# Varying a nanobody against a Bacillus DUF960 protein

The surface this nanobody covers on its target, a DUF960 domain-containing protein from Bacillus, combines an N-terminal segment with neighbouring strands and loops. It offers backbone for hydrogen bonding and a hydrophobic patch bordered by acidic side chains.

Target sequence: MANELNISGVSPILLQHIKKWRLYRETDRDAIYTIELAAVYHSRTIVVLFKDVSAVTIRDMETLSDLSDGLLHIEMQPQGMYLVEEWEEQTFRFYCRQYEVTEVE

Starting nanobody: ELQLVESGGGLVQAGGSLTVSCAASGFTVSSNDMGWSRQAPGKERELVAYIAYSGKTKYEDTVKGRFTISRDNAKNTLYLQMNSLKPEDTAMYYCARFPLGTSPFAYWGQGTQVTVSG

This is the structural model for those sequences.
């Protein structure tokens, strides 16, 4: 595999549209929140769970609901957190400690 | 064997234009999500331009309106046309093929140097 390089665990993902967005915590015993993002990607459904999120901003709910072909960009930061954002318009922006990507179907 | 070979870099004066190219082999450019990243000395590599397999393009804020990503399916080649170049665009430019799904890896070329003198 010549020229294959680890890019700090990040590949940009073009989200055709968002199917589900949730912010929740798994237990009331701590303040660790999860964002669940389900979206269409390459005409399939992906689910991304962003764990231990912080500094969450959303431009507004209508813009988030209407997002079409938004680029999900995940970038490792110096302190070991990931910066997560919609790249061009920052329709959403937050930090997380880990994330998991699952394809459904 | 997968290969990405960048070319077309060089020295250019501020305000000038330059096109860099990435010849791909071992896969079809138009069937993949592709992009250009750059790395200046002492800086982290940053995504500059992205083109999805569908043809949808996205750009980093500081290059919008100045840079254009495109591809030529007959030549299996990815391009970055850079106009109105600034000294802060000086960097090694890397062609990338992004994997689908959960992989933390991308395929990169060796890069081509673009130097903008002010």
């Amino acid at each position: 595999m010549a020229n294959e390089l680890n890019i700090s665990g990040v590949s940009p993902i073009l989200l055709q549209h968002i199917k589900k967005w949730r912010l929740y915590r798994e237990t009331d015993r701590d303040a660790i929140y999860t964002i669940e993002l389900a979206a269409v990607y390459h005409s399939r459904t992906i689910v991304v769970l962003f764990k231990d999120v912080s500094a969450v901003t959303i431009r507004d709910m209508e813009t988030l609901s209407d997002l079409s072909d938004g680029l999900l960009h995940i970038e490792m930061q110096p302190q070991g957190m990931y910066l997560v954002e919609e790249w061009e318009e920052q329709t959403f922006r937050f930090y997380c400690r880990q994330y998991e990507v699952t394809e459904v179907e | 064997e997968l290969q990405l070979v960048e070319s077309g870099g060089g020295l250019v004066q501020a305000g000038g234009s330059l096109t860099v190219s990435c010849a791909a082999s071992g896969f079809t450019v138009s069937s993949n999500d592709m992009g250009w990243s750059r790395q200046a000395p002492g800086k982290e590599r940053e995504l500059v331009a992205y083109i999805a397999y569908s043809g949808k393009t996205k750009y980093e804020d500081t290059v919008k309106g100045r840079f254009t990503i495109s591809r030529d399916n007959a030549k299996n080649t990815l391009y970055l046309q850079m106009n109105s170049l600034k000294p802060e665009d000086t960097a090694m430019y890397y062609c990338a093929r992004f994997p689908l799904g959960t992989s933390p890896f991308a395929y990169w070329g060796q890069g081509t140097q673009v130097t903008v003198s002010g």

All structures and binding effects here are computed, not measured. Numbering runs sequentially along each chain, without an antibody scheme, and residues belong to the nanobody unless labelled as the target's. Each variant is built on the incumbent, the best design so far, and compared with it.

## Threonine in place of Tyr50, isoleucine in place of Ala106

Tyr50 in CDR2 covers target Pro12, Leu14 and Leu71. Ala106 in CDR3 touches target Ile7 and pairs its backbone with target Leu5.

The variant is predicted to bind far worse, and no reliable pose emerges. Threonine may leave the hydrophobic patch uncovered, or isoleucine may crowd the backbone pairing.

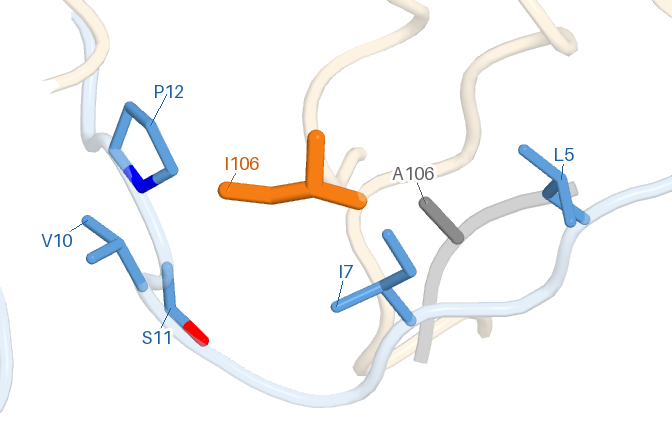
Isoleucine (orange) in place of Ala106 (gray), with target Leu5, Ile7 and Val10 to Pro12 (blue). Each close-up shows one of several predicted models, with close polar atoms joined by dashes; the discussion ignores those that don't recur across predictions.

## Threonine in place of Ser103

Ser103 in CDR3 only grazes target Ser11.

The replacement is predicted to be harmless but no help, so it is not kept. Threonine finds no lasting contact, although Ala52 now meets target Leu14. The extra methyl group probably has nothing to cover.

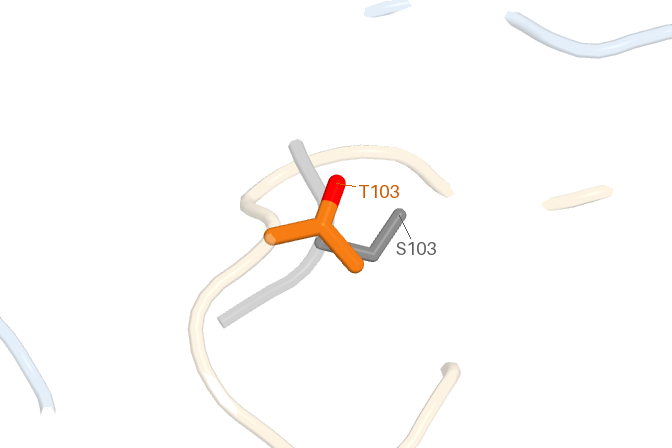
Threonine in place of Ser103, with no target residue near enough to draw.

## Asparagine in place of Lys56

Lys56 in CDR2 lies against target Leu14 and Asp69.

The predicted effect is neutral, and lysine stays. Asparagine retains only the leucine contact, suggesting that a positive charge here contributes little.

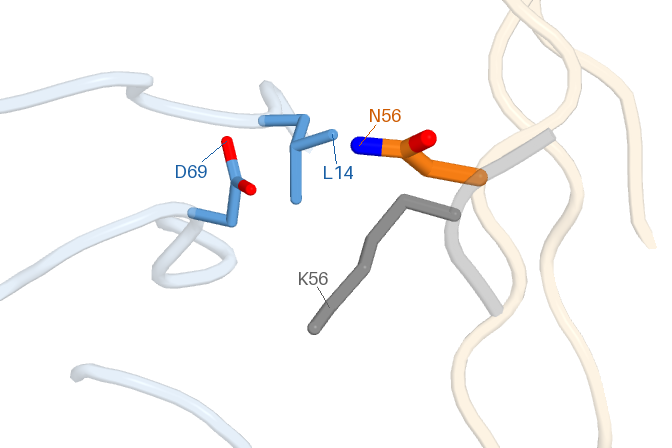
Asparagine in place of Lys56, with target Leu14 and Asp69.

## Histidine in place of Asp33

Asp33 in CDR1 forms a hydrogen bond with target His42.

Histidine is expected to reduce affinity sharply and is discarded. The complex can no longer be modelled with confidence. A bulkier, mostly neutral ring plausibly cannot stand in for the compact carboxylate.

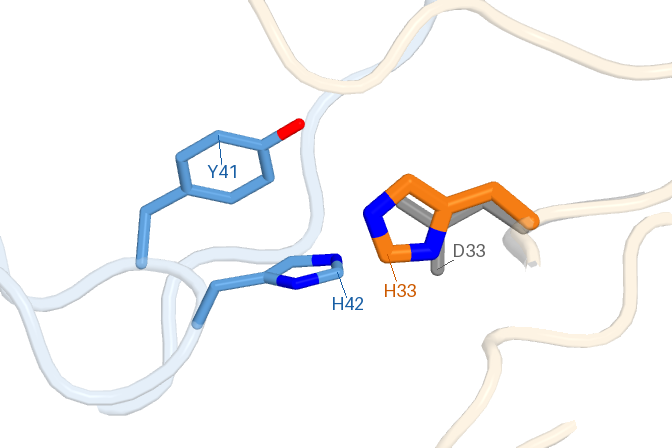
Histidine in place of Asp33, overlaid on the earlier pose, with target Tyr41 and His42.

## Valine in place of Phe98

Phe98 in CDR3 rests on target Pro12.

Valine is predicted to be very harmful, so the incumbent stands. The variant's placement is uncertain, but aromatic faces pair well with proline rings, and valine may be too short to reach.

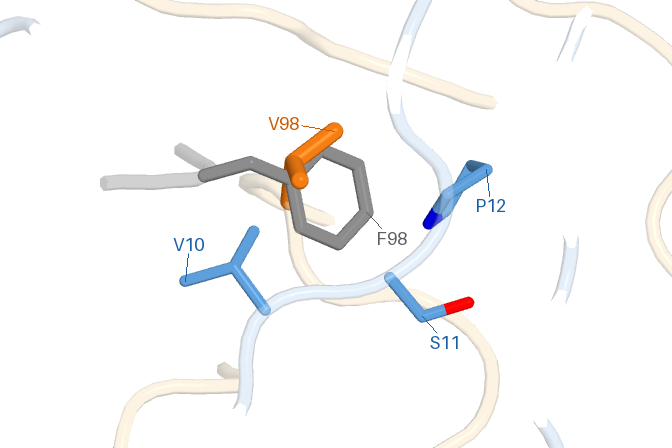
Valine in place of Phe98, with target Val10, Ser11 and Pro12.

## Valine in place of Pro99

Pro99 in CDR3 makes only glancing contact with target Ser11 and Tyr41.

This variant is predicted to bind better and becomes the incumbent. The Val99 backbone hydrogen-bonds to target Ser11, and Leu100 moves from target His42 to target Ile13 and Val101, while Gly101 and Thr102 lose contacts. Removing proline frees a backbone amide and relaxes the loop, which probably lets Leu100 find a more hydrophobic seat.

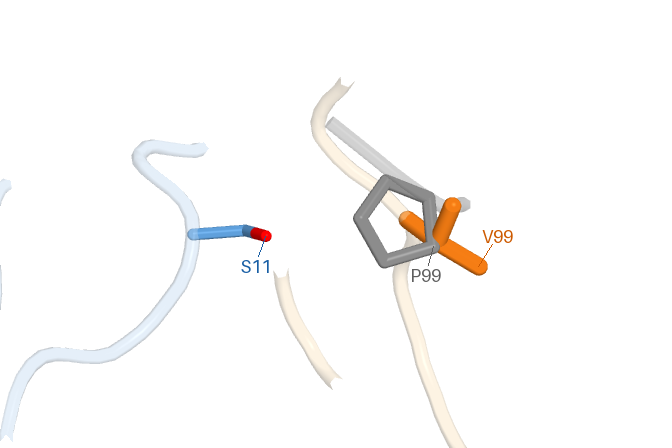
Valine in place of Pro99, with target Ser11.

## Threonine in place of Phe105

In the incumbent, Phe105 of CDR3 merely brushes target Val10 and Ser11.

The predicted effect is positive, and threonine is carried forward. It touches little itself, but Ala106 and Trp108 gain backbone hydrogen bonds with target Ser8 and Asn6 respectively, and Tyr107 meets target Ile7. A small, beta-branched residue favors an extended backbone, which may help its neighbours align with the target's N-terminal segment.

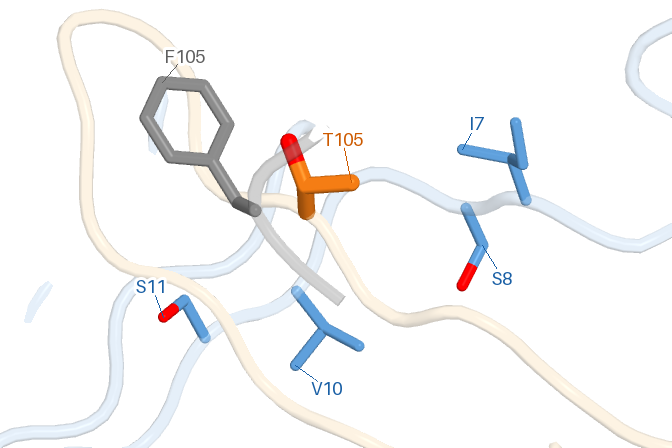
Threonine in place of Phe105, with target Ile7, Ser8, Val10 and Ser11.

## Histidine in place of Asp33, leucine in place of Ala106

Asp33 now hydrogen-bonds to target Tyr41. Ala106 pairs with the backbone of target Ser8 and Val10 and leans on the latter.

The pair is predicted to be very harmful and is dropped. No dependable pose results. Histidine alone was already damaging in the earlier prediction, so leucine's share is unknown.

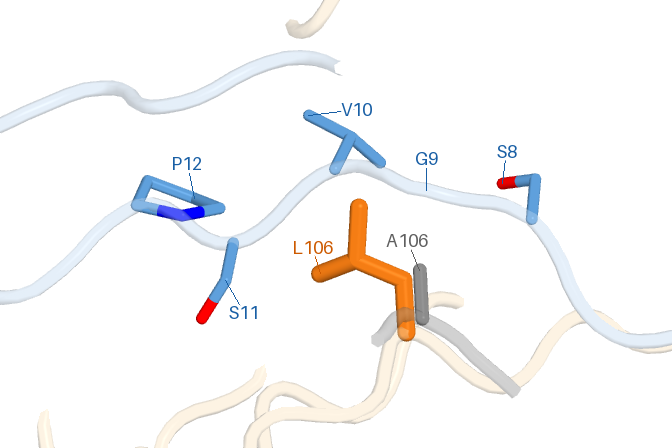
Leucine in place of Ala106, overlaid on the earlier pose, with target Ser8 to Pro12.

## Glutamate in place of Phe98

Phe98 now sits against target Ser11 and Pro12.

Glutamate is expected to reduce affinity greatly and is not adopted. It loses the proline contact, the nanobody shifts, and Pro104 leaves target Val10, Ser11 and Tyr99. A carboxylate, costly to remove from water, probably suits this nonpolar spot poorly.

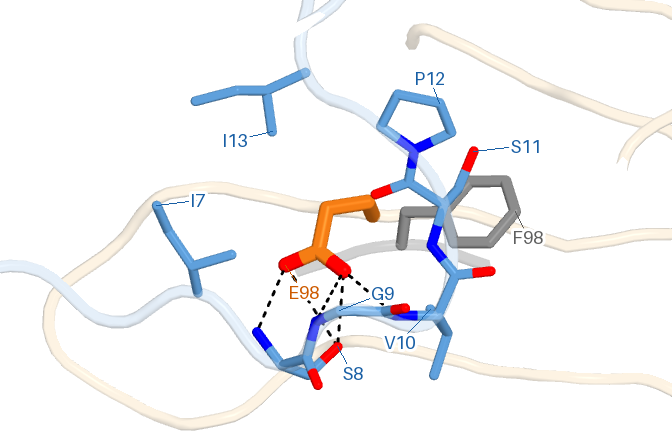
Glutamate in place of Phe98, with target Ile7 to Ile13.

## Tyrosine in place of Phe98, proline in place of Thr102

Phe98 contacts target Ser11 and Pro12, while Thr102, further along CDR3, skims target Tyr82 and Tyr99.

Together these replacements are expected to enhance affinity, and both join the incumbent. Tyr98 preserves the ring's contacts, and Pro102 grazes target Val101. Leu100 reaches target Glu103, and Ala106 gains a backbone bond with target Gly9. Proline may stiffen the loop in a useful shape, but neither replacement can be credited separately.

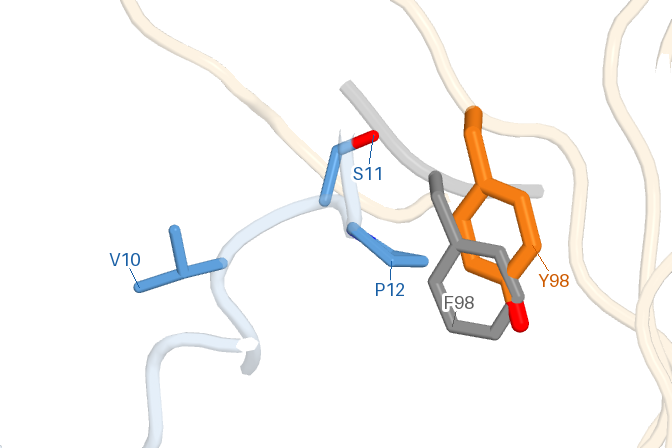
Tyrosine in place of Phe98, with target Val10, Ser11 and Pro12.

## Tryptophan in place of Tyr53, glutamine in place of Thr105

Tyr53 in CDR2 lies against target His42. Thr105 lightly touches target Ile7, Gly9 and Ser11.

The predicted effect is strongly negative, and neither is kept. Trp53 adds target Gln16 and Gln105 presses on target Ile7, but Pro104 loses its backbone bond with target Ser11, and Tyr98 and Leu100 lose contacts too. The larger side chains may gain their contacts at the cost of CDR3's fit.

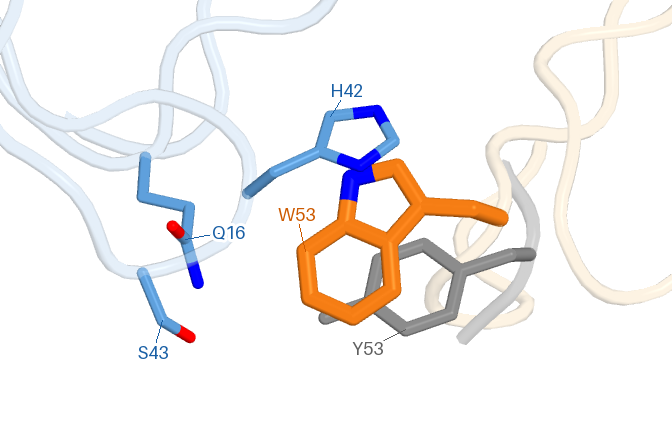
Tryptophan in place of Tyr53, with target Gln16, His42 and Ser43.

## Phenylalanine in place of both Tyr98 and Thr105

Tyr98 covers target Ser11 and Pro12, and Thr105 skirts the target's N-terminal segment. Both replacements restore starting residues.

The variant is predicted to bind much worse and is set aside. Phe98 holds only target Pro12, Phe105 makes faint contacts, and Pro104 loses target Ile13 and its bond with target Ser11. CDR3 appears loosened, though this variant cannot apportion the blame.

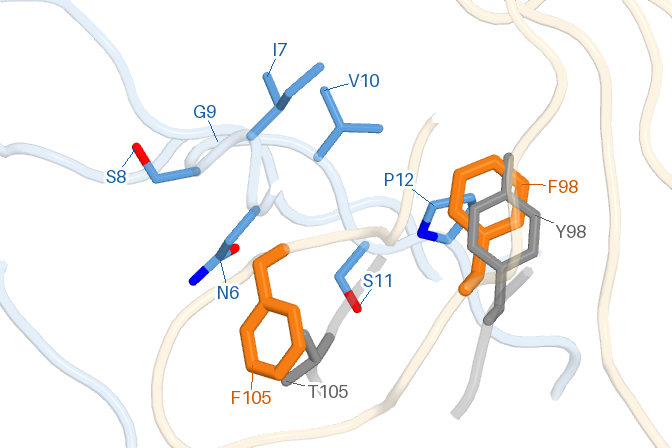
Phenylalanine in place of Tyr98 and Thr105, with target Asn6 to Pro12.

## Leucine in place of Tyr50, arginine in place of Lys56

Tyr50 spans target Pro12, Leu14 and Leu71, and Lys56 meets target Leu14 and Asp69.

This combination is predicted to be very harmful, leaving the incumbent unchanged. Arg56 forms a salt bridge with target Asp69, but Leu50 hardly reaches the patch and the pose moves. Lys58 loses contacts, and Lys64 loses its salt bridge with target Glu88. The missing aromatic ring is a plausible cause, though it is not isolated.

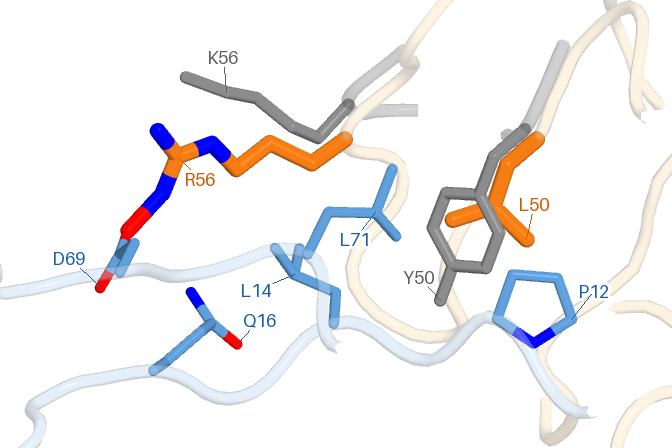
Leucine in place of Tyr50 and arginine in place of Lys56, with target Pro12, Leu14, Asp69 and Leu71.

## Phenylalanine in place of Tyr53

Tyr53 rests against target His42, and this replacement removes only its hydroxyl.

The predicted effect is negative, so tyrosine remains. The ring keeps its partner, but contacts rearrange elsewhere, with Tyr98 leaving target Ser11 and Leu100 leaving target Glu103. The local contacts do not explain why the hydroxyl matters.

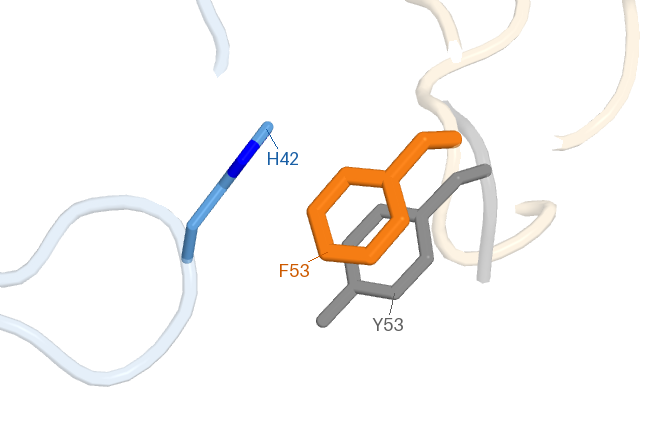
Phenylalanine in place of Tyr53, with target His42.

## Phenylalanine in place of Thr105

Thr105, in marginal contact with target Ile7, Gly9 and Ser11, now changes alone.

Phenylalanine is expected to reduce affinity severely and is rejected. It only brushes target Ser11, while Pro104 and Leu100 lose the same contacts as in the double reversion. Position 105 seems to act through the shape of the loop, and could by itself account for that earlier result.

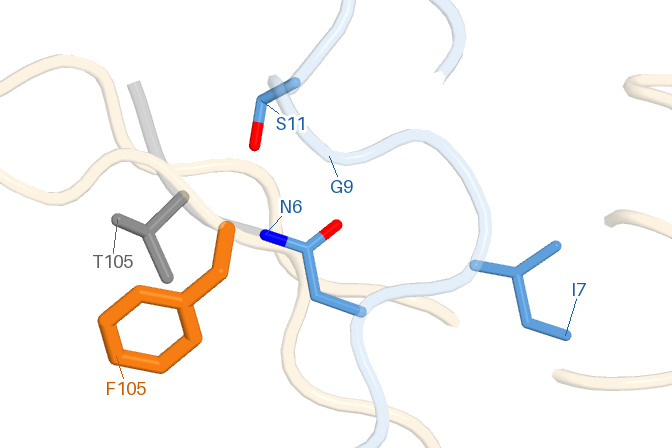
Phenylalanine in place of Thr105, with target Asn6, Ile7, Gly9 and Ser11.

## Serine in place of Thr105

Serine keeps the hydroxyl of Thr105, which grazes the target's N-terminal segment, but lacks its methyl group.

The variant is predicted to bind worse, and threonine stays. Serine's contacts are similarly light, yet Pro104 comes away from target Ser11 and Ile13. Smallness and polarity appear insufficient, so threonine's branching probably matters.

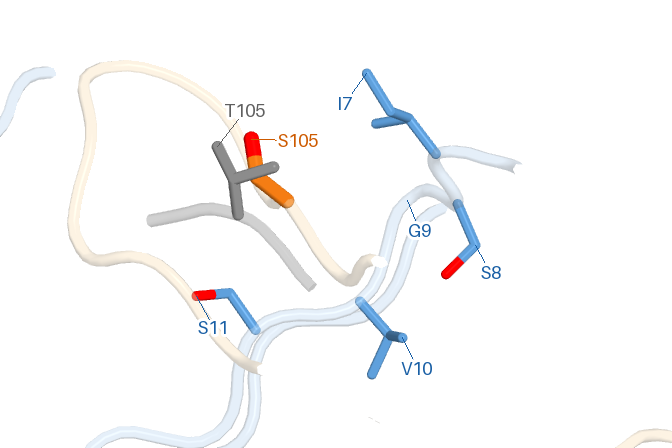
Serine in place of Thr105, with target Ile7 to Ser11.

## Tryptophan in place of Thr105, glutamine in place of Ala106

Thr105 sits loosely beside target Ile7, Gly9 and Ser11, while Ala106 nestles against target Gly9 and bonds to its backbone.

A strongly negative effect is predicted, and both are discarded. Trp105 finds only slight contacts, Gln106 bonds to the backbone of target Val10, and Pro104 loses its bond with target Ser11. The added bulk likely disturbs the pairing of the chains.

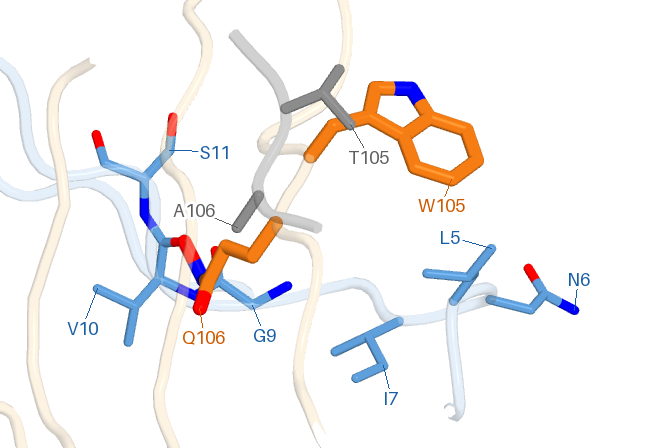
Tryptophan in place of Thr105 and glutamine in place of Ala106, with target Leu5 to Ile7 and Gly9 to Ser11.

## Methionine in place of Ala106

Ala106, the backbone partner of target Gly9, here changes by itself.

Methionine is predicted to be very harmful, so alanine is retained. The backbone bond moves to target Ser8, Met106 leans on target Val10, and Tyr50, Tyr98 and Leu100 lose contacts. Such a close approach of backbones may leave room only for a small side chain.

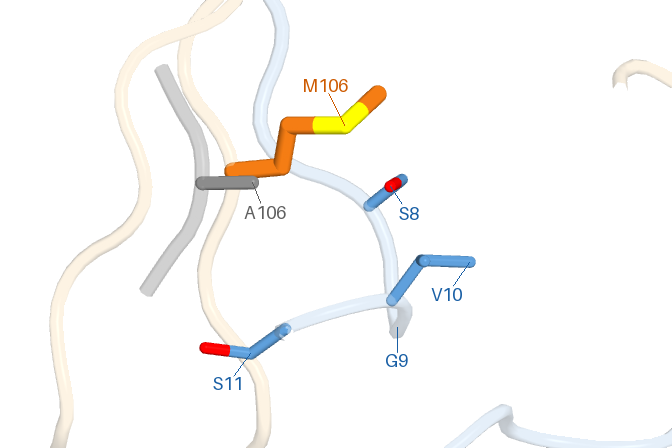
Methionine in place of Ala106, with target Ser8 to Ser11.

## Arginine in place of Pro102, phenylalanine in place of Thr105

Pro102 just reaches target Val101, and Thr105 skims target Ile7, Gly9 and Ser11.

The variant is predicted to bind worse and is not kept. Arg102 has no stable partner, Phe105 lies on target Asn6, and Pro104 again loses its bond with target Ser11. The predicted penalty is smaller than with phenylalanine alone, so arginine may compensate partly, although the contacts do not show how.

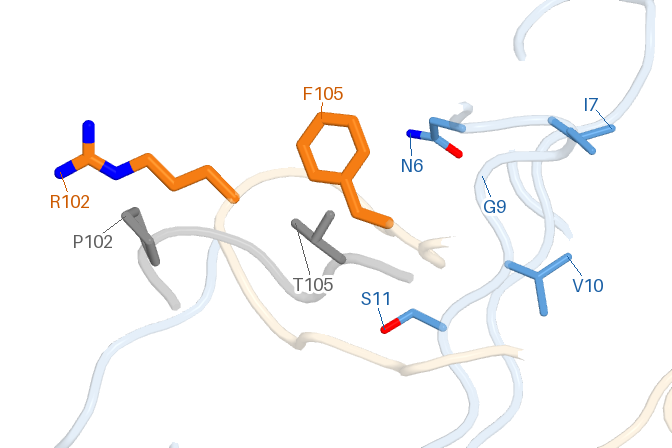
Arginine in place of Pro102 and phenylalanine in place of Thr105, with target Asn6, Ile7 and Gly9 to Ser11.

## The resulting design and what the target favors

The best design carries tyrosine in place of Phe98, valine in place of Pro99, proline in place of Thr102 and threonine in place of Phe105. It is predicted to bind far better than the start, with a confidently modelled interface.

Final nanobody: ELQLVESGGGLVQAGGSLTVSCAASGFTVSSNDMGWSRQAPGKERELVAYIAYSGKTKYEDTVKGRFTISRDNAKNTLYLQMNSLKPEDTAMYYCARYVLGPSPTAYWGQGTQVTVSG

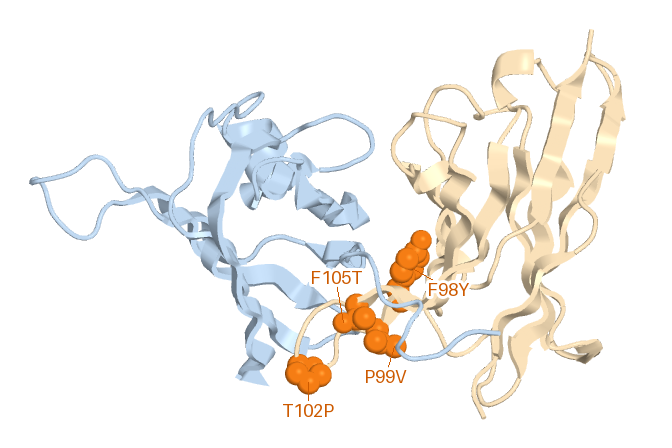
The final complex, with the target pale blue, the nanobody pale orange and the replaced side chains as orange spheres.

The predictions favor a CDR3 that follows the target's N-terminal segment closely, with the backbones of Pro104, Ala106 and framework Trp108 bonding to target Ser11, Gly9 and Asn6 respectively. They prefer an aromatic ring at position 98 over target Pro12, valine over proline at 99, threonine at 105 and a small alanine at 106. Hydrophobic Leu100 settles on target Ile13 and Val101.

Outside CDR3, the favored design keeps Asp33 and Tyr53 beside target His42, aromatic Tyr50 on the hydrophobic patch, and positively charged Lys58 and Lys64 at target Glu88. Positions 56 and 103 tolerate the mild replacements tried.

The predictions argue against histidine at 33, phenylalanine at 53, valine or glutamate at 98, and bulk at 105 or 106. A new side-chain contact is not expected to repay the loss of CDR3's backbone pairing.